# Mutating an antibody Fv against UPF0201 protein Saci_1285

The starting design was a 223-residue antibody Fv, modelled against a patch of helices and loops on UPF0201 protein Saci_1285 from Sulfolobus acidocaldarius. All structures and binding effects described here were computed, and none should be taken as an experimental finding.

Target sequence: MTRVIVEAVVKPSEDKDKVINAIRNFFDFDKIREEEHGMEKLLIAESNSLTSLLKLHRLLREQRILDAARKYLMKSIVGSRITFMLNKQVAAIGKLSFIDKEHESPLGPIKVTIDYKDPVIVVDWLTPKTAKGVPLWENAIPPEE

Starting design: VH: QVQLQESGPGLVKPSETLSLTCTVSGFSLSDYFDHWVRQAPGKGLEWLGVILSNGYTRYNTPFTSRLTISVDTSKNQFSLKLSSVTAADTAVYYCARDNDEYDDHWGQGTLVTVSS VL: EIVLTQSPDFQSVTPKEKVTITCRASQSINVAVHWYQQKPDQSPKLLIKHDSELESGIPSRFSGSGSGTDFTLTINSLEAEDAATYYCQQQYNLRYTFGQGTKLEIK

Predicted complex (target, then binder):
Amino acid sequence: MTRVIVEAVVKPSEDKDKVINAIRNFFDFDKIREEEHGMEKLLIAESNSLTSLLKLHRLLREQRILDAARKYLMKSIVGSRITFMLNKQVAAIGKLSFIDKEHESPLGPIKVTIDYKDPVIVVDWLTPKTAKGVPLWENAIPPEE
Amino acid sequence: QVQLQESGPGLVKPSETLSLTCTVSGFSLSDYFDHWVRQAPGKGLEWLGVILSNGYTRYNTPFTSRLTISVDTSKNQFSLKLSSVTAADTAVYYCARDNDEYDDHWGQGTLVTVSS
Amino acid sequence: EIVLTQSPDFQSVTPKEKVTITCRASQSINVAVHWYQQKPDQSPKLLIKHDSELESGIPSRFSGSGSGTDFTLTINSLEAEDAATYYCQQQYNLRYTFGQGTKLEIK
């Protein structure tokens, strides 16, 4: 089943609404919930549709980061799952920055999990291969599962 | 610069497992995709499958039940195991490496004969 | 799954003639097609990538074109050294397929 989950920690020093807005800049979630983790909150935003990632799809092209993003997404595939991290502060200003380690985002990362039966189809939709900066293909959004 | 070399037994008995290793030498600065391709005598090229540096694999559909591709990044090697072989599996086996920039490298190929 | 069908399977050609080899994809999605040359007892050699990008060191008599489902490899003035088998290849969805091959021989 298609599922997208986006998680971010809200540190005690952070404004929860600003963290929610950072997520909303690239992810059109259907619902969001909180978990209390000591002095921090964990925000969990969810959608059952890849249409929730249409902003992400657009931002990848506007920033001209398809090649770099594709490398992150391909290496993050495990089974039917894609898991990657974004810099939270960069997302708050409406831009994307892929990171490898949580500490690269000082107040914690935004973690994205995408479940799809054939995750390579999702990678090829979000991040096509390019030649001389031009996408070699531009797929329609993958079919619903 | 980047060089690939296939190694393994050239003769395998029917019903046994064909096992090959590809050793990669030279430096690669990017994530890579490692492939096995075979060619039966007088026939065309047949892609068998790919393994990514993170261990993710994809196999050509006819081989999904018999084929295992693995990678040992510490030795810069990847390998092929094809179980339950028959005479139809007699072929030259190539290893190859590429990436998203299609920086393409092939081994010289090794003939594997399946015979009693 | 995408199947690549080449035409012709075999062609006997005269030096200096123009040769055209076609490759047809079974699906009408945009794909990137690559062309390989294979001489006897040698590994395949990449000639053209991404439909029309000539690989470094490949003579300019080779060219590629096409879009959608129909792609061509052209050799504008065949030379004796071009006698080989030619394959188209695609790699969409991390599934690589080869056409069945086109063998060119010199008359």

The prefixes H: and L: mark the binder's heavy and light chains, each numbered sequentially, and target residues carry no prefix.

In CDR-H2, H:L52 and H:Y56 covered a hydrophobic patch formed by M74, I77 and V120, while H:N54 hydrogen-bonded to the backbone of M74 and K75. Salt bridges joined H:R58 to D118, H:D100 to R70 and K129, and H:E101 to K71. The light chain lay along the loop residues from K129 to N139, and its CDR-L3 also reached the helix bearing V120 and D124. Each variant was compared with the incumbent, the best design up to that point.

## H:R58V/H:D100S

The H:R58V/H:D100S variant was predicted to bind worse and was dropped. Valine lost the CDR-H2 salt bridge to D118 and the contact with V120. In CDR-H3, serine gave up the bridges to R70 and K129 and hydrogen-bonded to K95 in a different pose. The charge pairs may have helped to orient the Fv.

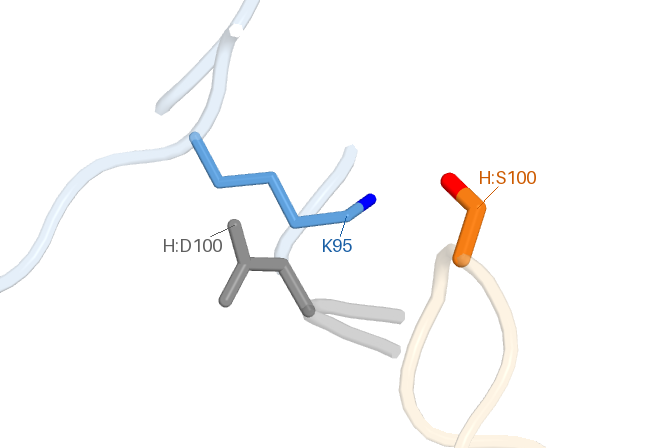
H:D100S near target K95, with the incumbent superposed on the new pose, the old side chain in gray, the new one in orange and the target residue in blue. In every panel, a dashed line is a polar contact in that particular model; the description keeps to bonds found in a majority of the models.

## H:R58W/H:N99W

H:R58W/H:N99W pushed predicted binding sharply downward. One tryptophan replaced the arginine paired with D118, and the other added bulk at a CDR-H3 position that had no stable target contact. The variant could not be placed reliably, so its contacts offered no explanation.

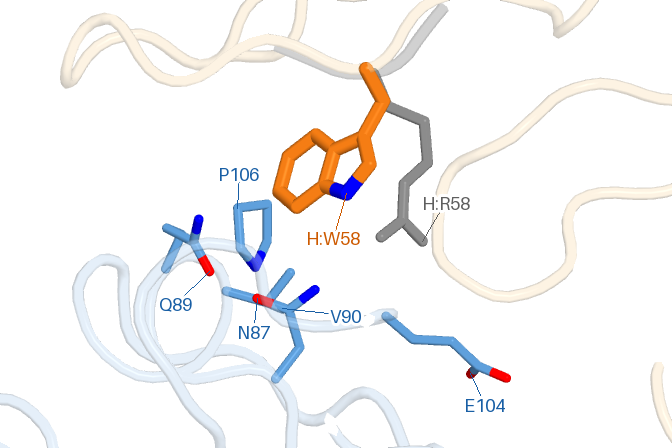
H:R58W with target N87, Q89, V90, E104 and P106, the incumbent superposed on the new pose.

## H:N54F/H:E101Q

For the H:N54F/H:E101Q variant, modelled binding deteriorated greatly. Its pose was too uncertain to interpret. On chemical grounds, phenylalanine could not reproduce the asparagine's hydrogen bonds to the M74 and K75 backbone, and glutamine lacked the charge that had paired with K71.

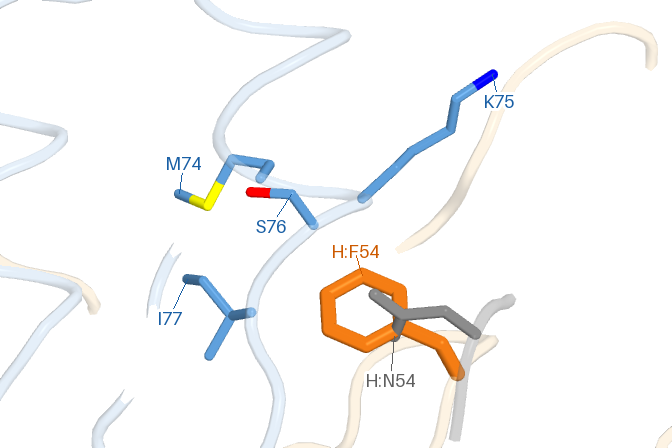
H:N54F with target M74, K75, S76 and I77.

## L:V31A/L:N93Y

According to the model, L:V31A/L:N93Y likely enhanced binding, and this variant became the incumbent. L:N93 had offered only a backbone hydrogen bond to D124, whereas the tyrosine lay against helix residues I121 and D124 and hydrogen-bonded to N139. In CDR-L1, L:A31 grazed L136, where valine had made no lasting contact, and L:H50 lost contact with A131. The ring's coverage of the helix was a plausible source of the gain, although neither mutation was tested alone.

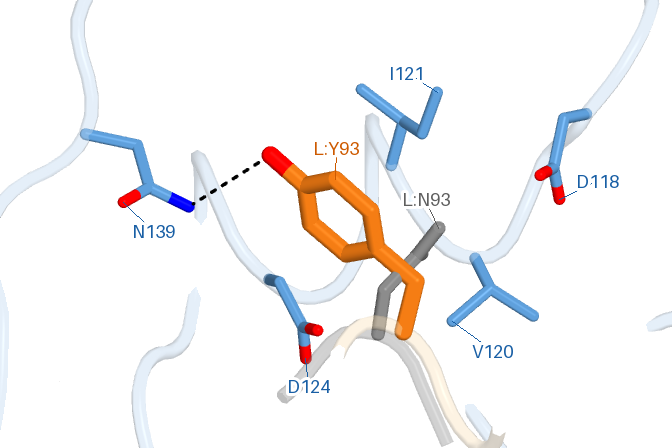
L:N93Y with target D118, V120, I121, D124 and N139.

## H:L29I/H:E101D/L:Y93N

Per the model, binding after H:L29I/H:E101D/L:Y93N moved downward relative to the incumbent. Neither heavy-chain position held a stable target contact in either design. Restoring asparagine traded the tyrosine's packing and N139 bond for the backbone bond to D124, consistent with a useful role for the ring. The H:N54 bond to M74 and the L:N30 contact with W137 also disappeared.

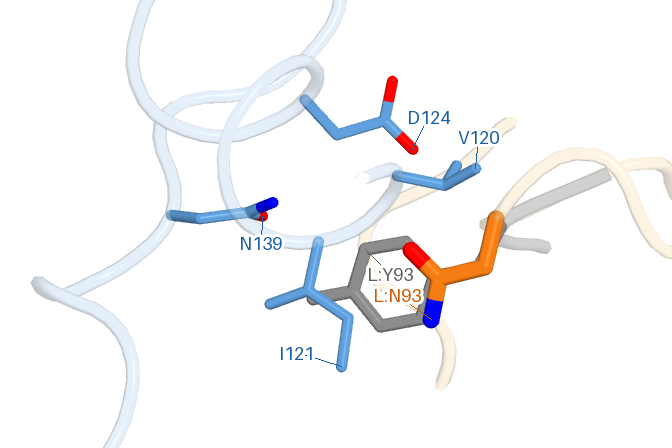
L:Y93N with target V120, I121, D124 and N139.

## H:R58Y/H:D100E/L:H50M

Introducing H:R58Y/H:D100E/L:H50M greatly lowered predicted affinity. The mutations removed the positive charge facing D118, lengthened the acid that had bridged R70 and K129, and replaced a histidine at the edge of L136. No dependable pose emerged to show which change mattered.

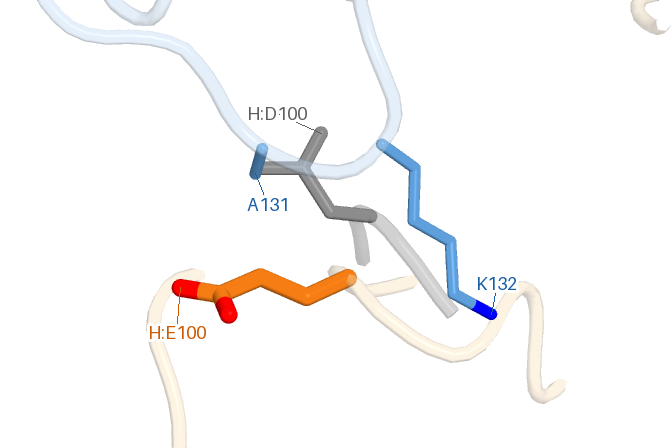
H:D100E with target A131 and K132, the incumbent superposed on the new pose.

## L:Q91G/L:Y93L

The L:Q91G/L:Y93L variant bound worse in the model and was set aside. Glycine removed a marginal contact with K129, while leucine rested on V120, I121 and D124 and bonded to D124 through its backbone. The heavy chain gained contacts with M74, K71 and K129 but lost the H:N54 bond to M74. These mixed changes did not clearly explain the decline, though glycine may have loosened CDR-L3.

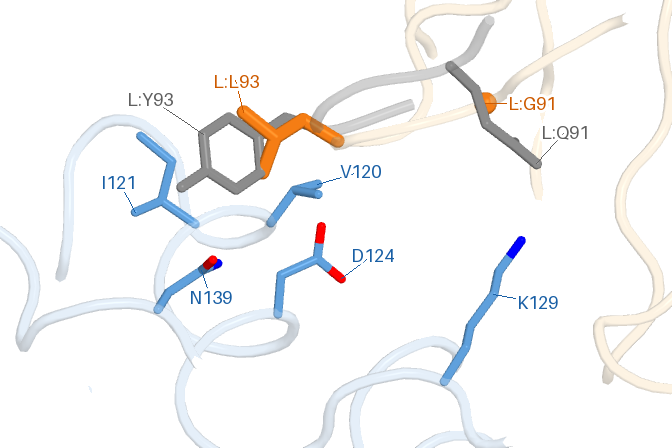
L:Y93L and L:Q91G with target V120, I121, D124, K129 and N139.

## L:N30G/L:Q91D

L:N30G/L:Q91D pushed predicted binding strongly upward, and both mutations were carried forward. Where glutamine had only brushed K129, L:D91 formed a salt bridge with it. Glycine gave up most of the asparagine's contact with W137, but neighboring L:A31 now packed against L136 and made a backbone-to-backbone hydrogen bond with it. Elsewhere, H:F33 met M74 and L:L94 left V120. The acid probably complemented the lysine's charge, and glycine may have let CDR-L1 settle against the target loop, but their contributions were not separated.

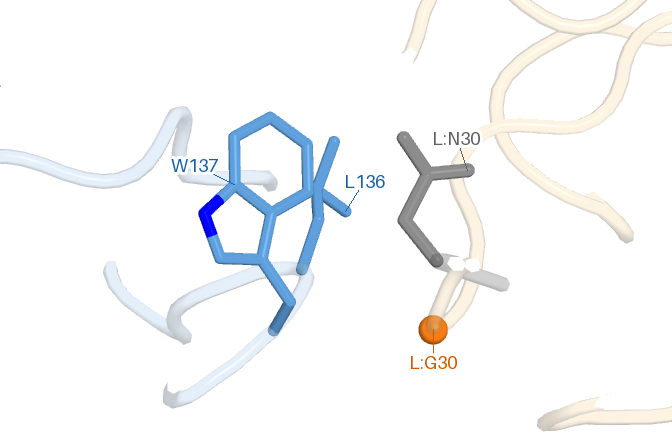
L:N30G with target L136 and W137.

## H:Y102D/L:Y93H

For the H:Y102D/L:Y93H variant, computed binding deteriorated slightly. Histidine kept the tyrosine's contacts with I121 and D124 and added a hydrogen bond to D124, while neither H:Y102 nor its replacement engaged the target steadily. Among several shifts elsewhere, H:D100 regained its bridge to K129 and L:A31 stopped packing against L136. No contact clearly accounted for the small loss.

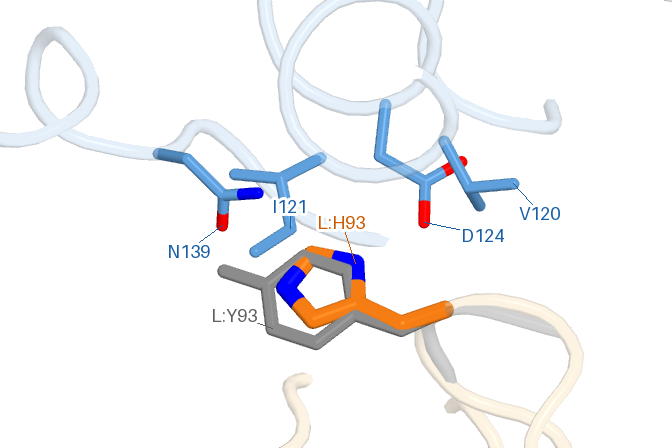
L:Y93H with target V120, I121, D124 and N139.

## H:S30D/L:I29Y/L:A31R

The model indicated that H:S30D/L:I29Y/L:A31R likely diminished binding. Arginine reached W137 and formed a salt bridge with D124, but the alanine's backbone bond and packing with L136 were gone. L:I29Y removed a faint contact with W137, and L:A32 and L:Y92 lost their packing on that residue too. H:S30D involved no stable contact before or after. Larger CDR-L1 side chains appeared to disturb the fit around L136 and W137 more than the new charge pair could repay.

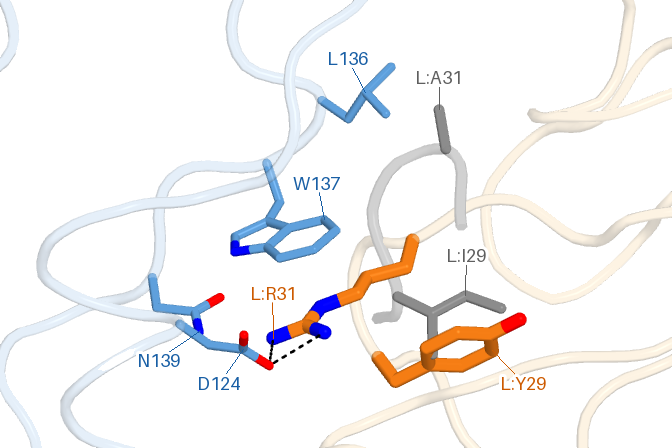
L:A31R and L:I29Y with target D124, L136, W137 and N139.

## H:Y56F/L:H50M/L:Y92S

Predicted binding after H:Y56F/L:H50M/L:Y92S fell far below that of the incumbent. Phenylalanine still covered I77 and V120, and methionine still met L136. Serine, however, lost the tyrosine's packing on W137 and N139 and its hydrogen bond to N139, and merely skimmed D124. L:A31 and L:A32 also lost their hold on L136 and W137, respectively. This pattern pointed to L:Y92S, without isolating it.

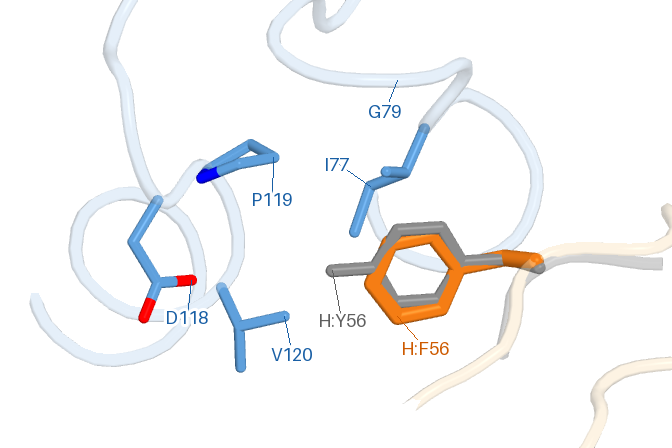
H:Y56F with target I77, G79, D118, P119 and V120.

## H:Y102P/L:A31V/L:Y93H

Introducing H:Y102P/L:A31V/L:Y93H slightly lowered the expected affinity. Valine stayed against L136 but lacked the alanine's backbone bond, and histidine again added a bond to D124. Proline, like the tyrosine it replaced, made no lasting target contact, but adjacent H:E101 lost its salt bridge to K71. Either lost interaction could have contributed.

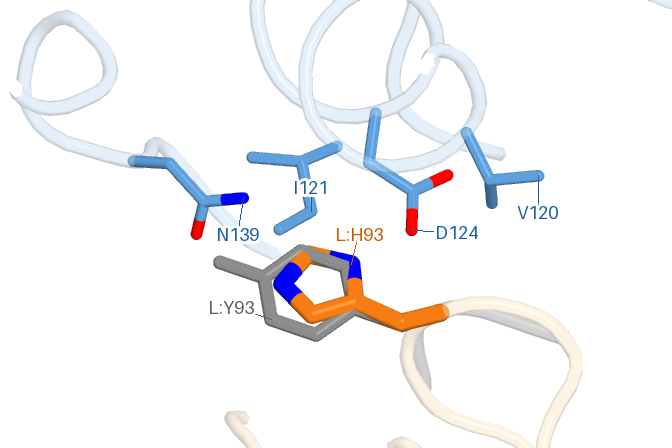
L:Y93H beside target V120, I121, D124 and N139.

## H:D31E/H:Y56L/H:R58M

The H:D31E/H:Y56L/H:R58M variant was predicted to bind far worse and was discarded. Leucine retained I77 but no longer reached V120, and methionine retained V120 but could not pair with D118. H:D31E moved a CDR-H1 contact from K71 to K75. New contacts from H:D100 to R70 and from L:H50 to K129 did not compensate, suggesting that aliphatic packing was a poor substitute for the ring and charge of CDR-H2.

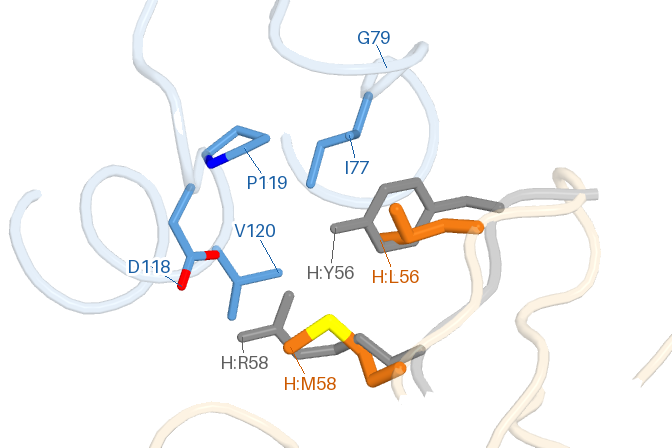
H:Y56L and H:R58M with target I77, G79, D118, P119 and V120.

## L:I29V/L:Y93H

L:I29V/L:Y93H left predicted binding essentially where it was, and the incumbent stayed. Valine touched W137 as lightly as isoleucine had. Histidine preserved the packing on I121 and D124 and made its extra bond to D124, while H:D100 gained packing on R70. The two rings therefore seemed roughly interchangeable, perhaps because the added hydrogen bond only replaced one to water.

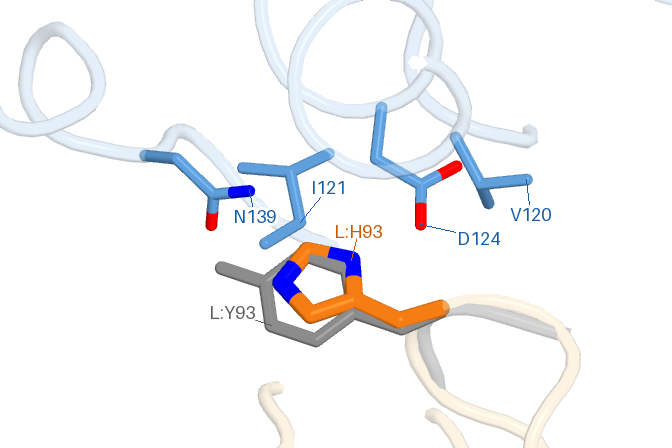
L:Y93H shown with target V120, I121, D124 and N139.

## H:F33Y/L:Y93H/L:Y96W

For the H:F33Y/L:Y93H/L:Y96W variant, modelled binding improved, making it the incumbent. H:Y33 lay against M74 as phenylalanine had, histidine added its bond to D124, and L:L94 regained V120. Neither L:Y96 nor L:W96 contacted the target steadily. Because L:Y93H had brought no gain in earlier combinations, the two larger aromatics may have helped indirectly by shaping the loops, but the contacts did not establish this.

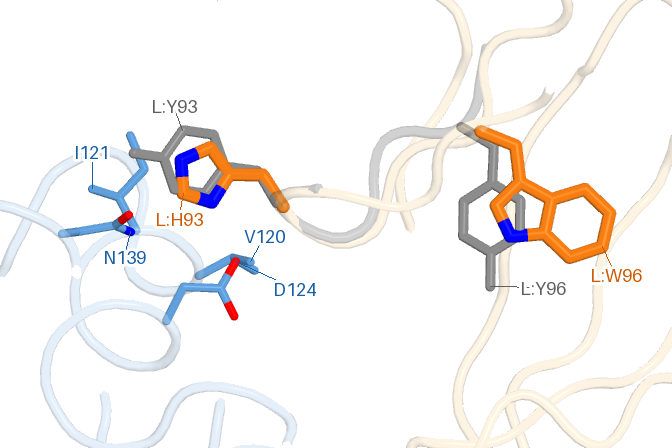
L:Y93H and L:Y96W with target V120, I121, D124 and N139.

## H:F33Y/L:N30G/L:V31A/L:Q91D/L:N93H/L:Y96W

These accumulated mutations defined the best design overall. It was predicted to bind far better than the starting Fv, and its interface was modelled with confidence.

Final design: VH: QVQLQESGPGLVKPSETLSLTCTVSGFSLSDYYDHWVRQAPGKGLEWLGVILSNGYTRYNTPFTSRLTISVDTSKNQFSLKLSSVTAADTAVYYCARDNDEYDDHWGQGTLVTVSS VL: EIVLTQSPDFQSVTPKEKVTITCRASQSIGAAVHWYQQKPDQSPKLLIKHDSELESGIPSRFSGSGSGTDFTLTINSLEAEDAATYYCQQDYHLRWTFGQGTKLEIK

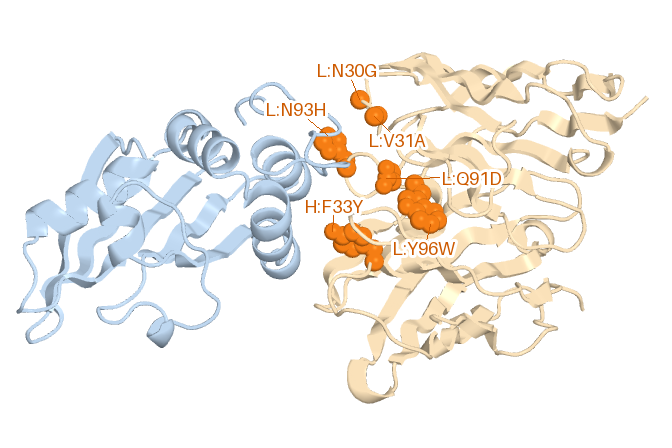
The whole final complex, with the target in pale blue, the binder in pale orange and the side chains that differ from the start as orange spheres.

## What the predictions favored

The predictions favored matched charges: acids at H:D100 and H:E101 facing R70 and K71, another at L:D91 facing K129, and arginine at H:R58 facing D118. On the hydrophobic patch of M74, I77 and V120, they favored aromatic or leucine side chains, supplied by H:Y33, H:L52, H:Y56 and L:L94, with the small polar H:N54 bonding to the nearby target backbone.

Against L136 and W137, the preferred CDR-L1 carried small residues, L:G30 and L:A31, and paired with the target backbone. CDR-L3 did best with L:Y92 on W137 and N139, and with a polar ring, L:Y93 or L:H93, on I121 and D124.

Since every variant combined mutations, these assignments remained inferences. The changes to avoid were replacing H:R58, H:D100 or H:N54, enlarging CDR-L1 side chains, and removing the ring of H:Y56 or L:Y92. Every variant that did so was predicted to bind worse, even when it formed new contacts elsewhere.